# Minibinder mutations against bacterial Cys-tRNA(Pro)/Cys-tRNA(Cys) deacylase

The target was bacterial Cys-tRNA(Pro)/Cys-tRNA(Cys) deacylase.

Target sequence: MSNKTAKTNAVRILDTNNISYELREYEVDEEHIDALHVANSLSVNPEGIYKTLVLKGNVEPFLVAVIPANTHLDMKKFAKVSGNKNCEMLPLKDLLNVTGYIRGGCSPIGMKKQFPTYIEELAILQDQICISAGKRGLQIILNPEDLKNLIEAKFEDITQFDS

Starting binder sequence: MTEREFRQHLARRFEEFFGQEAFDRANRQNPELGRELYRALQAVKETGSEADWERFVALYRRAQ

Co-folded model of the target and the binder:
């Protein structure tokens, strides 16, 4: 264990629930904080790197999507599976207040409240996926089924390939 | 959707989203591994059987 890195809320929750995981650190580049840059910095396969998106729905005020970094959320699919007529991305200015996390450090684990969460079903093929640990420069690697069960998410078809 | 149909569905989506990069990566490691991975994925698309699925997943994880 390392005393150099303060535990984030996400990591503390994993420890409390006895979930197996690894931590990976990377050097933060403030001009390139997107998930694909993170994948390159960690030298991991991009299909295993997942980004966390927060949305507003017309029925559900806040929703979470966890999708491969090299894909885009399909808004129509997402609205349908989440029971909304339409959804839109949460404005960046609201992210901290709603989730407790900042851009580039938003984890699907340990948000201020539990929101309905959907993980792209292609995750089922991965032994492990890489997600934010809840702060820039820190990633969690864990089993996607463990993640799904921990945060009470659903695996769904919610992405479209980058077009 | 049946289990077979779900495995077929995931195989098609995997190929669309990640197939080319996964096959190229496997091929760079070992050309025969690349060909085996491709054939295993096609088998899942065709049958959806648990056996074909398990073979594909094992090859995919080996080719990481």
């Amino acid at each position: 264990m390392s005393n150099k890195t303060a535990k984030t809320n996400a990591v503390r929750i994993l420890d409390t629930n006895n979930i197996s995981y690894e931590l990976r650190e990377y050097e933060v580049d403030e001009e390139h904080i997107d998930a694909l840059h993170v994948a390159n910095s960690l030298s991991v396969n991009p299909e295993g790197i997942y980004k966390t998106l927060v949305l507003k729905g017309n029925v559900e005020p806040f929703l979470v999507a966890v999708i491969p970094a090299n894909t885009h959320l399909d808004m129509k699919k997402f609205a349908k599976v989440s029971g909304n007529k339409n959804c839109e991305m949460l404005p960046l200015k609201d992210l901290l207040n709603v989730t407790g996390y900042i851009r580039g450090g938003c984890s699907p684990i340990g948000m201020k409240k539990q929101f309905p969460t959907y993980i792209e079903e292609l995750a089922i093929l991965q032994d492990q996926i890489c997600i934010s640990a809840g702060k820039r420069g820190l990633q969690i690697i864990l089993n996607p089924e463990d993640l799904k069960n921990l945060i009470e998410a659903k695996f769904e078809d919610i992405t479209q390939f980058d077009s | 959707m049946t289990e077979r149909e779900f495995r077929q569905h995931l195989a098609r989506r995997f190929e669309e989203f990640f197939g080319q990069e996964a096959f190229d990566r496997a091929n760079r490691q070992n050309p025969e591994l690349g060909r085996e991975l491709y054939r295993a994925l096609q088998a899942v698309k065709e049958t959806g059987s648990e056996a074909d699925w398990e073979r594909f997943v094992a090859l995919y994880r080996r080719a990481q």

All structures and outcomes here came from computational prediction, and none was measured in an assay.

## 1. Y60Q+Q64D

Y60Q+Q64D sharply decreased predicted affinity relative to the starting binder, which remained the parent. On binder helix 3, Y60 had hydrogen-bonded to target E47 and Q126 and packed against Q126. Glutamine bonded to Q126 and the target L125 backbone but lost the E47 bond and the packing. Binder loop position 64 only grazed the target before and after, so losing the tyrosine was the likelier cause.

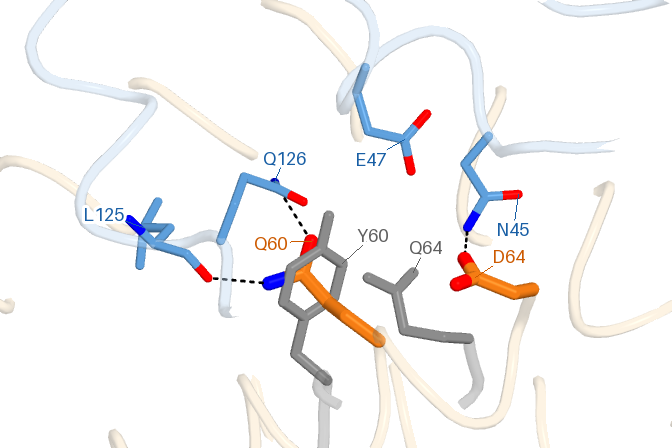
Y60Q+Q64D, with old side chains in gray, new ones in orange, and target N45, E47, L125 and Q126 in blue. Dashes in these pictures mark polar contacts in a single prediction; some don't hold up in repeat predictions, and the text doesn't count them.

## 2. R13A

R13A caused a large decrease in predicted affinity. From binder helix 1, R13 had formed salt bridges with target E120, E121 and D157 and a hydrogen bond with T159, despite the like-charged K77 nearby. Alanine only packed against target L122 and F161, presumably leaving the acidic cluster without its countercharge.

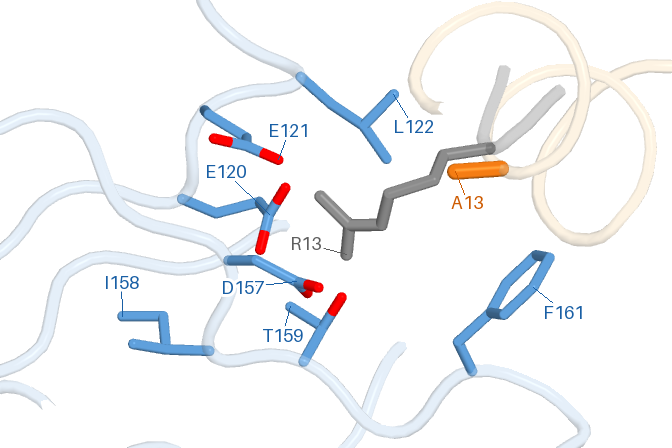
R13A among target E120, E121, L122, D157, T159 and F161.

## 3. Q42M

Predicted affinity was essentially unchanged by Q42M, which was not kept. Neither side chain at this helix 2 position made steady contact with the target. New hydrogen bonds from binder R61 and Q64 brought no evident benefit.

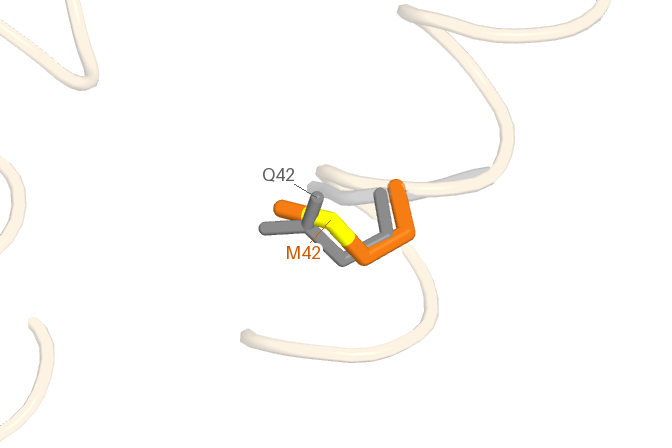
Q42M, with no target residue close enough to draw.

## 4. W53F

W53F increased predicted affinity, and this design became the parent. Both rings packed against target L125 from binder helix 3. Elsewhere, binder H9 gained a hydrogen bond to target D157, binder L10 packed against target L122, and binder R61 bonded to the target I124 backbone. The smaller ring may have let the helices settle better while still covering the leucine.

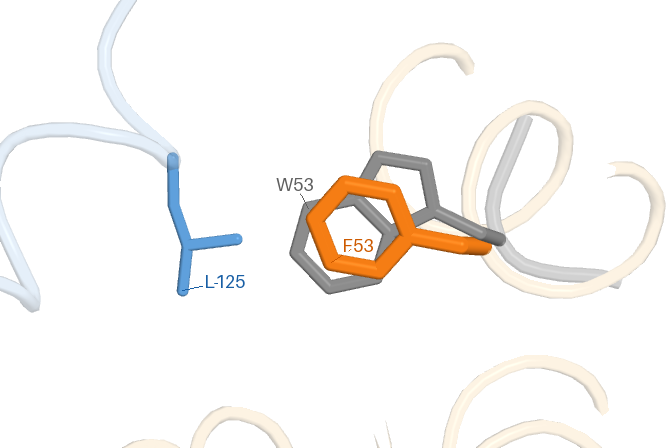
W53F beside target L125.

## 5. F6I+F18Y

With F6I+F18Y, predicted affinity decreased. On binder helix 1, F6 had rested against target E121 and I124, whereas isoleucine made no lasting contact. Binder Y18 kept the packing against target E47 but lost P68 and L122. Binder H9 and L10 also lost contacts, suggesting a looser helix 1 interface, though neither mutation was tested alone.

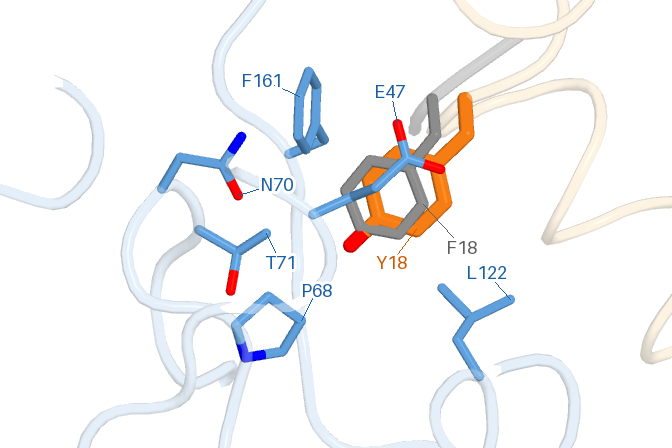
F18Y near target E47, P68 and L122.

## 6. R13Y+F18W

Predicted affinity fell steeply with R13Y+F18W. Binder Y13 packed broadly and hydrogen-bonded to target E120 and D157, but a neutral ring could not replace arginine's salt bridges. Binder W18 kept the same target partners as phenylalanine, E47, P68 and L122, which pointed to the lost charge as the more probable cause.

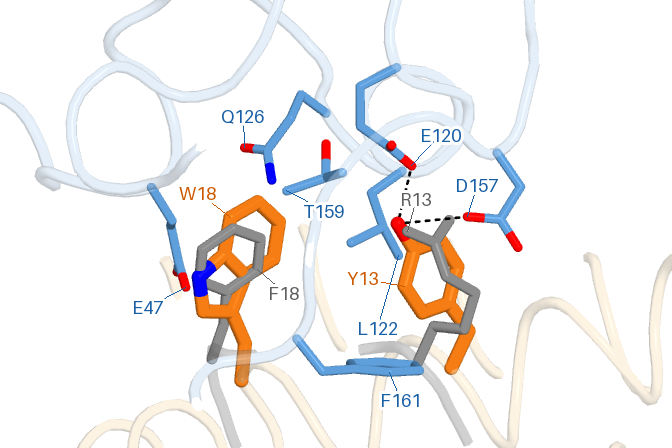
R13Y+F18W with target E47, E120, L122 and D157.

## 7. Q42M

Q42M, now on the parent carrying W53F, again left predicted affinity about the same and was set aside. Binder position 42 still had no stable partner on the target.

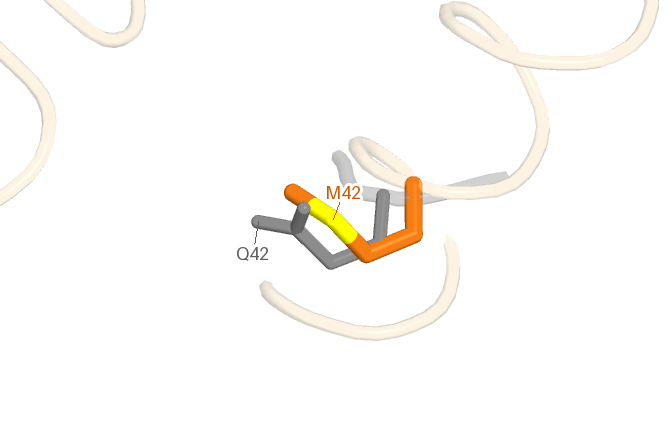
Q42M, with no target residue within drawing range.

## 8. F6L+R25Y

F6L+R25Y greatly decreased predicted affinity. Binder F6 had packed against target E121 and I124, while binder R25 had lain against target N45 and formed a salt bridge with E47. Neither replacement engaged the target steadily. Helix 1 thus lost contacts at two widely separated points, and either loss could have contributed.

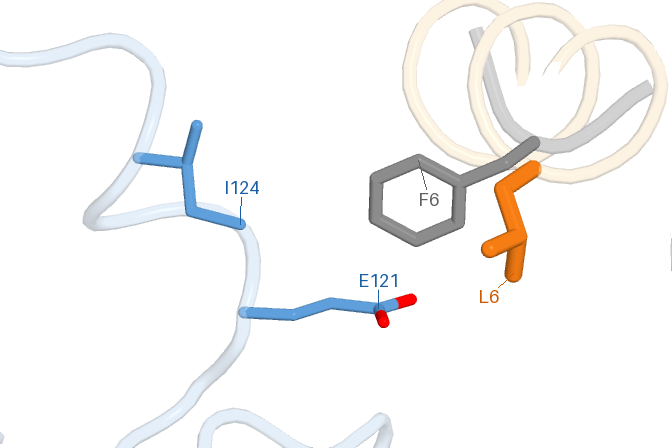
F6L near target E121 and I124.

## 9. Y60S

A large decrease in predicted affinity followed Y60S. Serine only brushed target N45 and Q126, giving up the tyrosine's hydrogen bonds to E47 and Q126 and its packing against Q126. Other contacts shifted in both directions. A hydroxyl on so short a side chain apparently could not reach these partners.

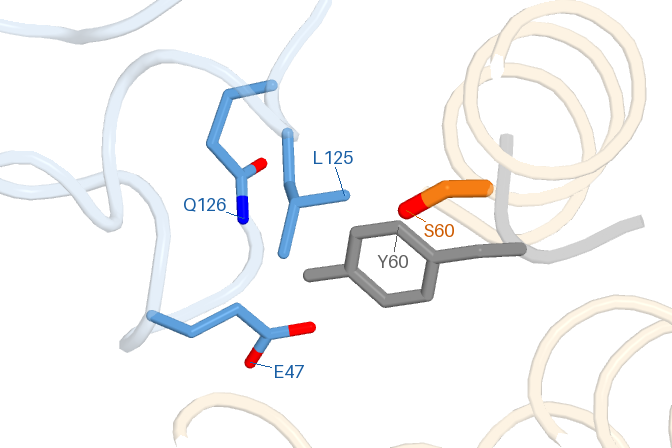
Y60S with target E47, L125 and Q126.

## 10. F6Y+F17Q

Predicted affinity increased with F6Y+F17Q, and both mutations joined W53F in the parent. Binder Y6 kept the ring packing against target E121 and I124 and added a hydrogen bond to E121. Further along helix 1, F17 had packed against target T71, L122, T159, Q160 and F161. Glutamine retained L122 and hydrogen-bonded to T159 and the Q160 backbone. Both changes plausibly suited this partly polar surface, but their contributions were not separated.

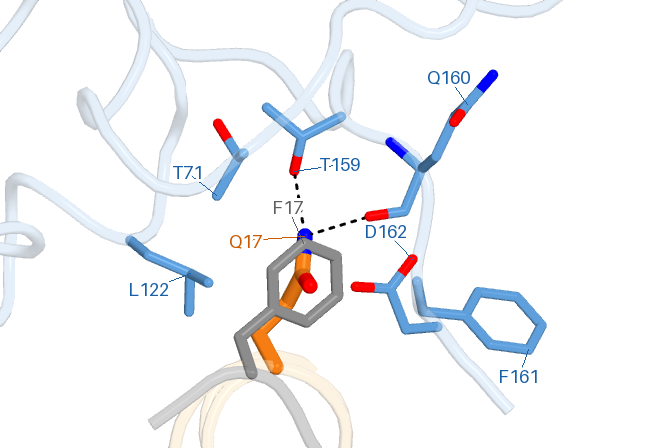
F17Q among target T71, L122, T159, Q160 and F161.

## 11. L10M+F56Y

L10M+F56Y lowered predicted affinity substantially. Binder M10 added target L122 and L125 to leucine's contacts with E121 and I124. On helix 3, however, Y56 lost the phenylalanine's packing against target L125, and binder Y60 lost that contact too. The added hydroxyl may have suited the nonpolar patch poorly, or methionine may have crowded its neighbors.

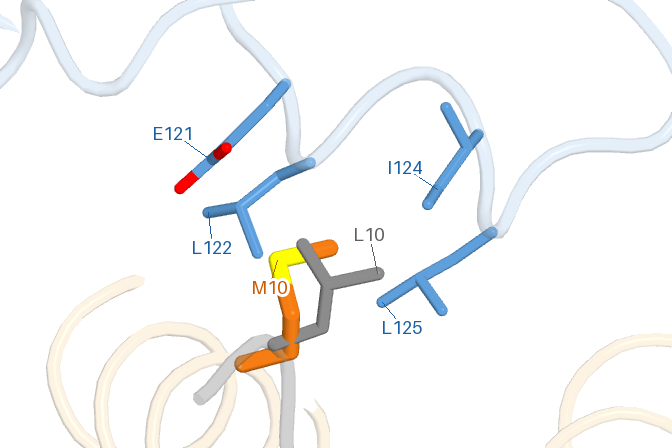
L10M beside target E121, L122, I124 and L125.

## 12. Y6R+R61Q

Y6R+R61Q produced a steep decrease in predicted affinity. Binder R6 formed a salt bridge with target E121 but lost I124, while binder H9 and R13 lost their own bonds to E121. The new arginine may have competed for an acid that was already paired. On helix 3, Q61 kept the hydrogen bond to the target L125 backbone but lost the one to the Q126 backbone, another possible cost.

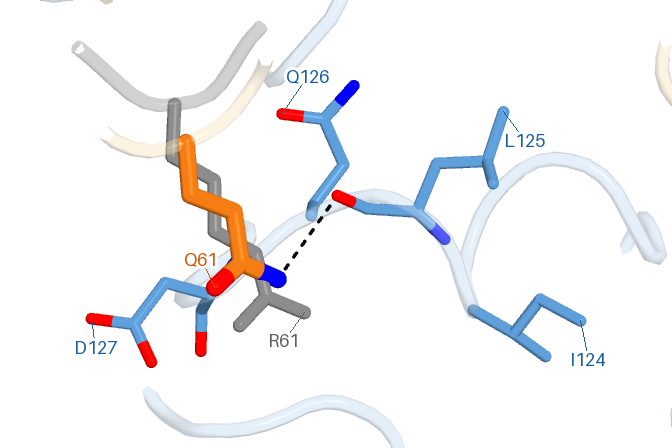
R61Q near target L125, Q126 and D127.

## 13. Y6F+F14M

Predicted affinity held about level with Y6F+F14M, so the parent was retained. Binder F6 still packed against target I124 but no longer engaged E121. Binder M14 covered target L125 as phenylalanine had. This hinted that the Y6 hydroxyl was dispensable, although methionine or new contacts from binder F18 and Q64 could have offset its loss.

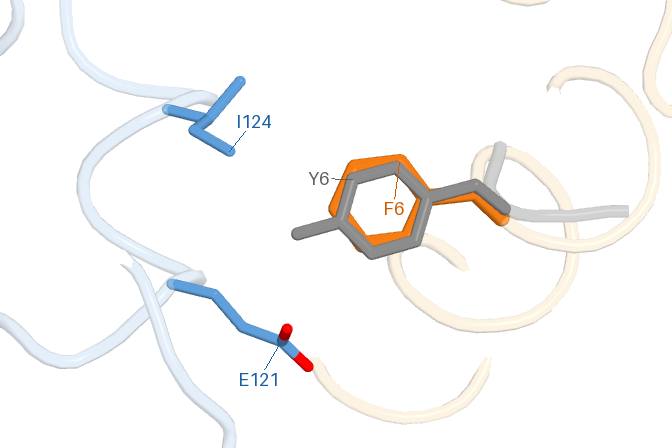
Y6F beside target E121 and I124.

## 14. Q17F+R61K

Q17F+R61K decreased predicted affinity. Binder F17 regained its broad packing at the expense of hydrogen bonds to target T159 and Q160. Binder K61 formed a salt bridge with target D127 but lost arginine's bonds to the L125 and Q126 backbone. Both sites gave up hydrogen bonds, and the replacement contacts seemingly did not compensate.

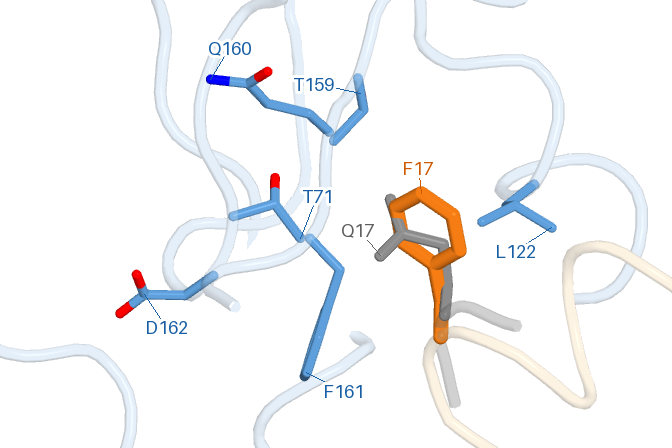
Q17F with target T71, L122, T159, Q160 and F161.

## 15. R13L

Predicted affinity dropped sharply with R13L. Like alanine, leucine packed against target L122 and F161 without the salt bridges to E120, E121 and D157 or the hydrogen bond to T159. Nonpolar bulk appeared to be no substitute for a long, positively charged side chain here.

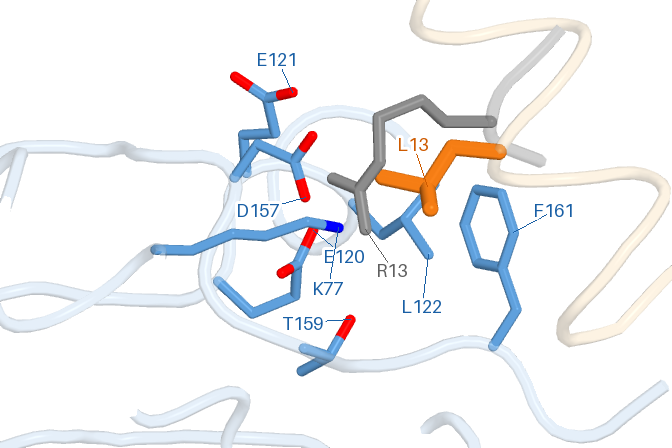
R13L among target E120, E121, L122, D157 and F161.

## 16. F53V

F53V led to a decrease in predicted affinity. Valine scarcely reached target L125, where the ring had packed. Binder L10 and V57 picked up contact with that leucine, but binder Y60 lost it, and both Q17 and Y60 lost hydrogen bonding. Together with W53F, this suggested that phenylalanine was about the size this position needed.

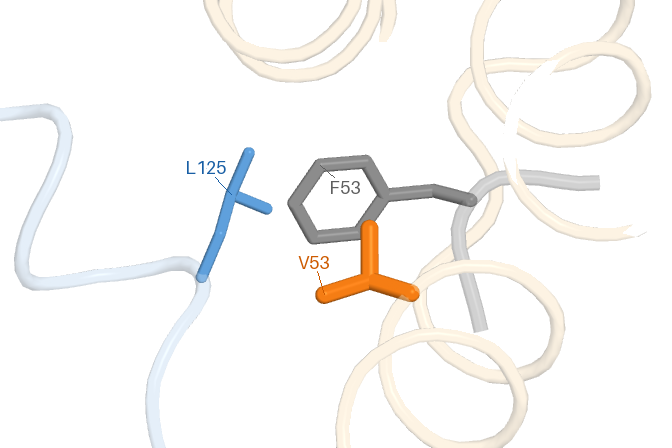
F53V beside target L125.

## 17. Y6P+Q17L

Y6P+Q17L strongly decreased predicted affinity. Proline lost the tyrosine's contacts with target E121 and I124 and, lacking a backbone NH, may also have disturbed helix 1. Binder L17 only skimmed the surface, and its side chain could not hydrogen-bond to target T159 or Q160. Binder R13 also lost its bond to target T159.

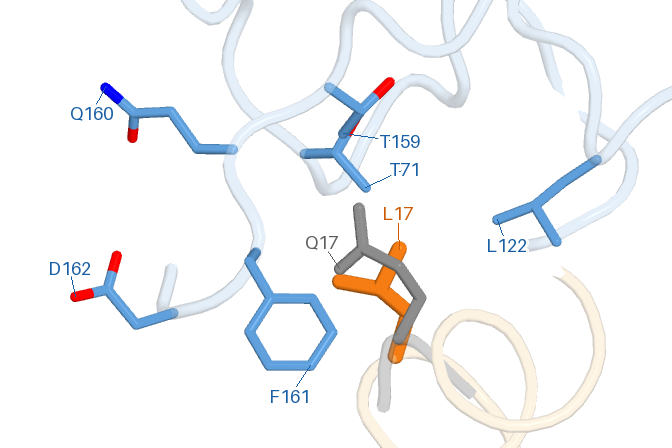
Q17L near target L122, T159 and Q160.

## 18. F18V

F18V made little difference to predicted affinity and was not carried forward. Binder F18 had packed against target E47, P68, T71 and L122, whereas valine reached only E47. The ring's wider contacts apparently contributed little in this parent.

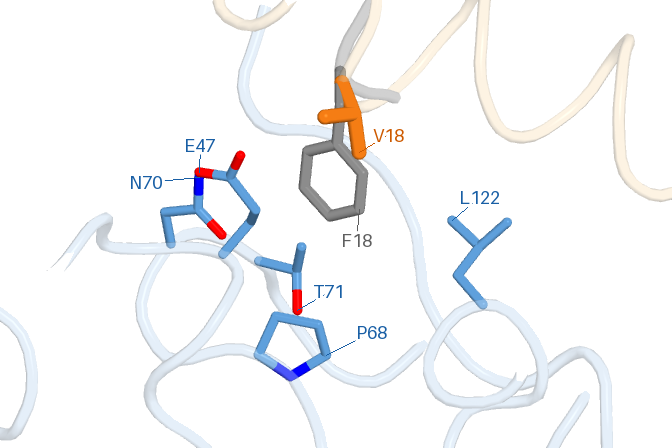
F18V with target E47, P68, T71 and L122.

## 19. Y60W

Predicted affinity decreased with Y60W. Tryptophan packed against target E47 and L125 but lost the hydrogen bonds to E47 and Q126, and binder R61 lost its bond to the target Q126 backbone. The site seemed to need tyrosine's combination of a ring and a well-placed hydroxyl.

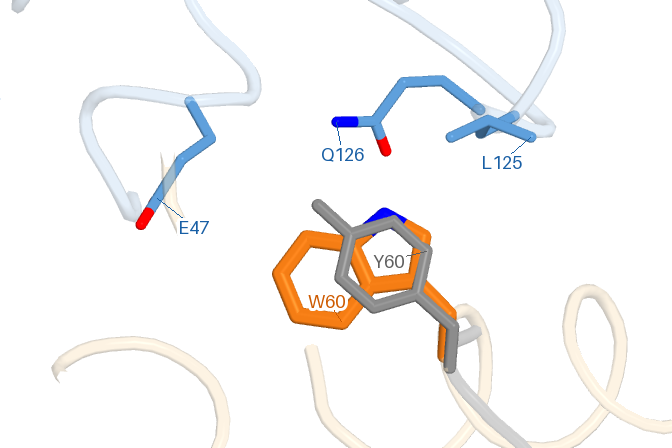
Y60W near target E47, L125 and Q126.

## Best design and what the predictions favored

Design 10, carrying F6Y+F17Q+W53F, was the best overall, with higher predicted affinity than the start and a confidently modelled interface.

Final binder sequence: MTEREYRQHLARRFEEQFGQEAFDRANRQNPELGRELYRALQAVKETGSEADFERFVALYRRAQ

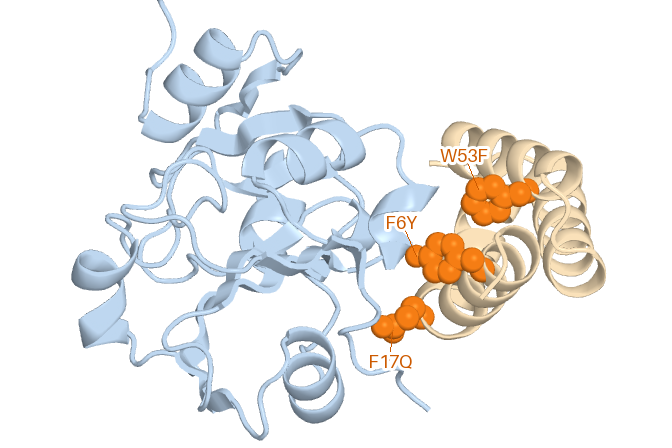
The final complex, with the target in pale blue, the binder in pale orange and the F6Y+F17Q+W53F side chains as orange spheres.

Single mutations gave the clearest lessons. The predictions favored arginine at binder position 13, facing the target's acidic E120, E121 and D157, and tyrosine at 60, bridging target E47 and Q126. At 53, they preferred phenylalanine against target L125 over both tryptophan and valine.

Paired mutations gave less certain support for an aromatic ring at binder position 6, a hydrogen-bonding glutamine at 17, arginine at 25 for target E47, phenylalanine at 56 for target L125, and arginine at 61 for the target backbone. Binder positions 18 and 42 tolerated valine and methionine, respectively.

The predictions argued against removing the charge at binder position 13, replacing the tyrosine at 60 or shrinking 53 to valine, and more tentatively against aliphatic residues, proline or arginine at 6.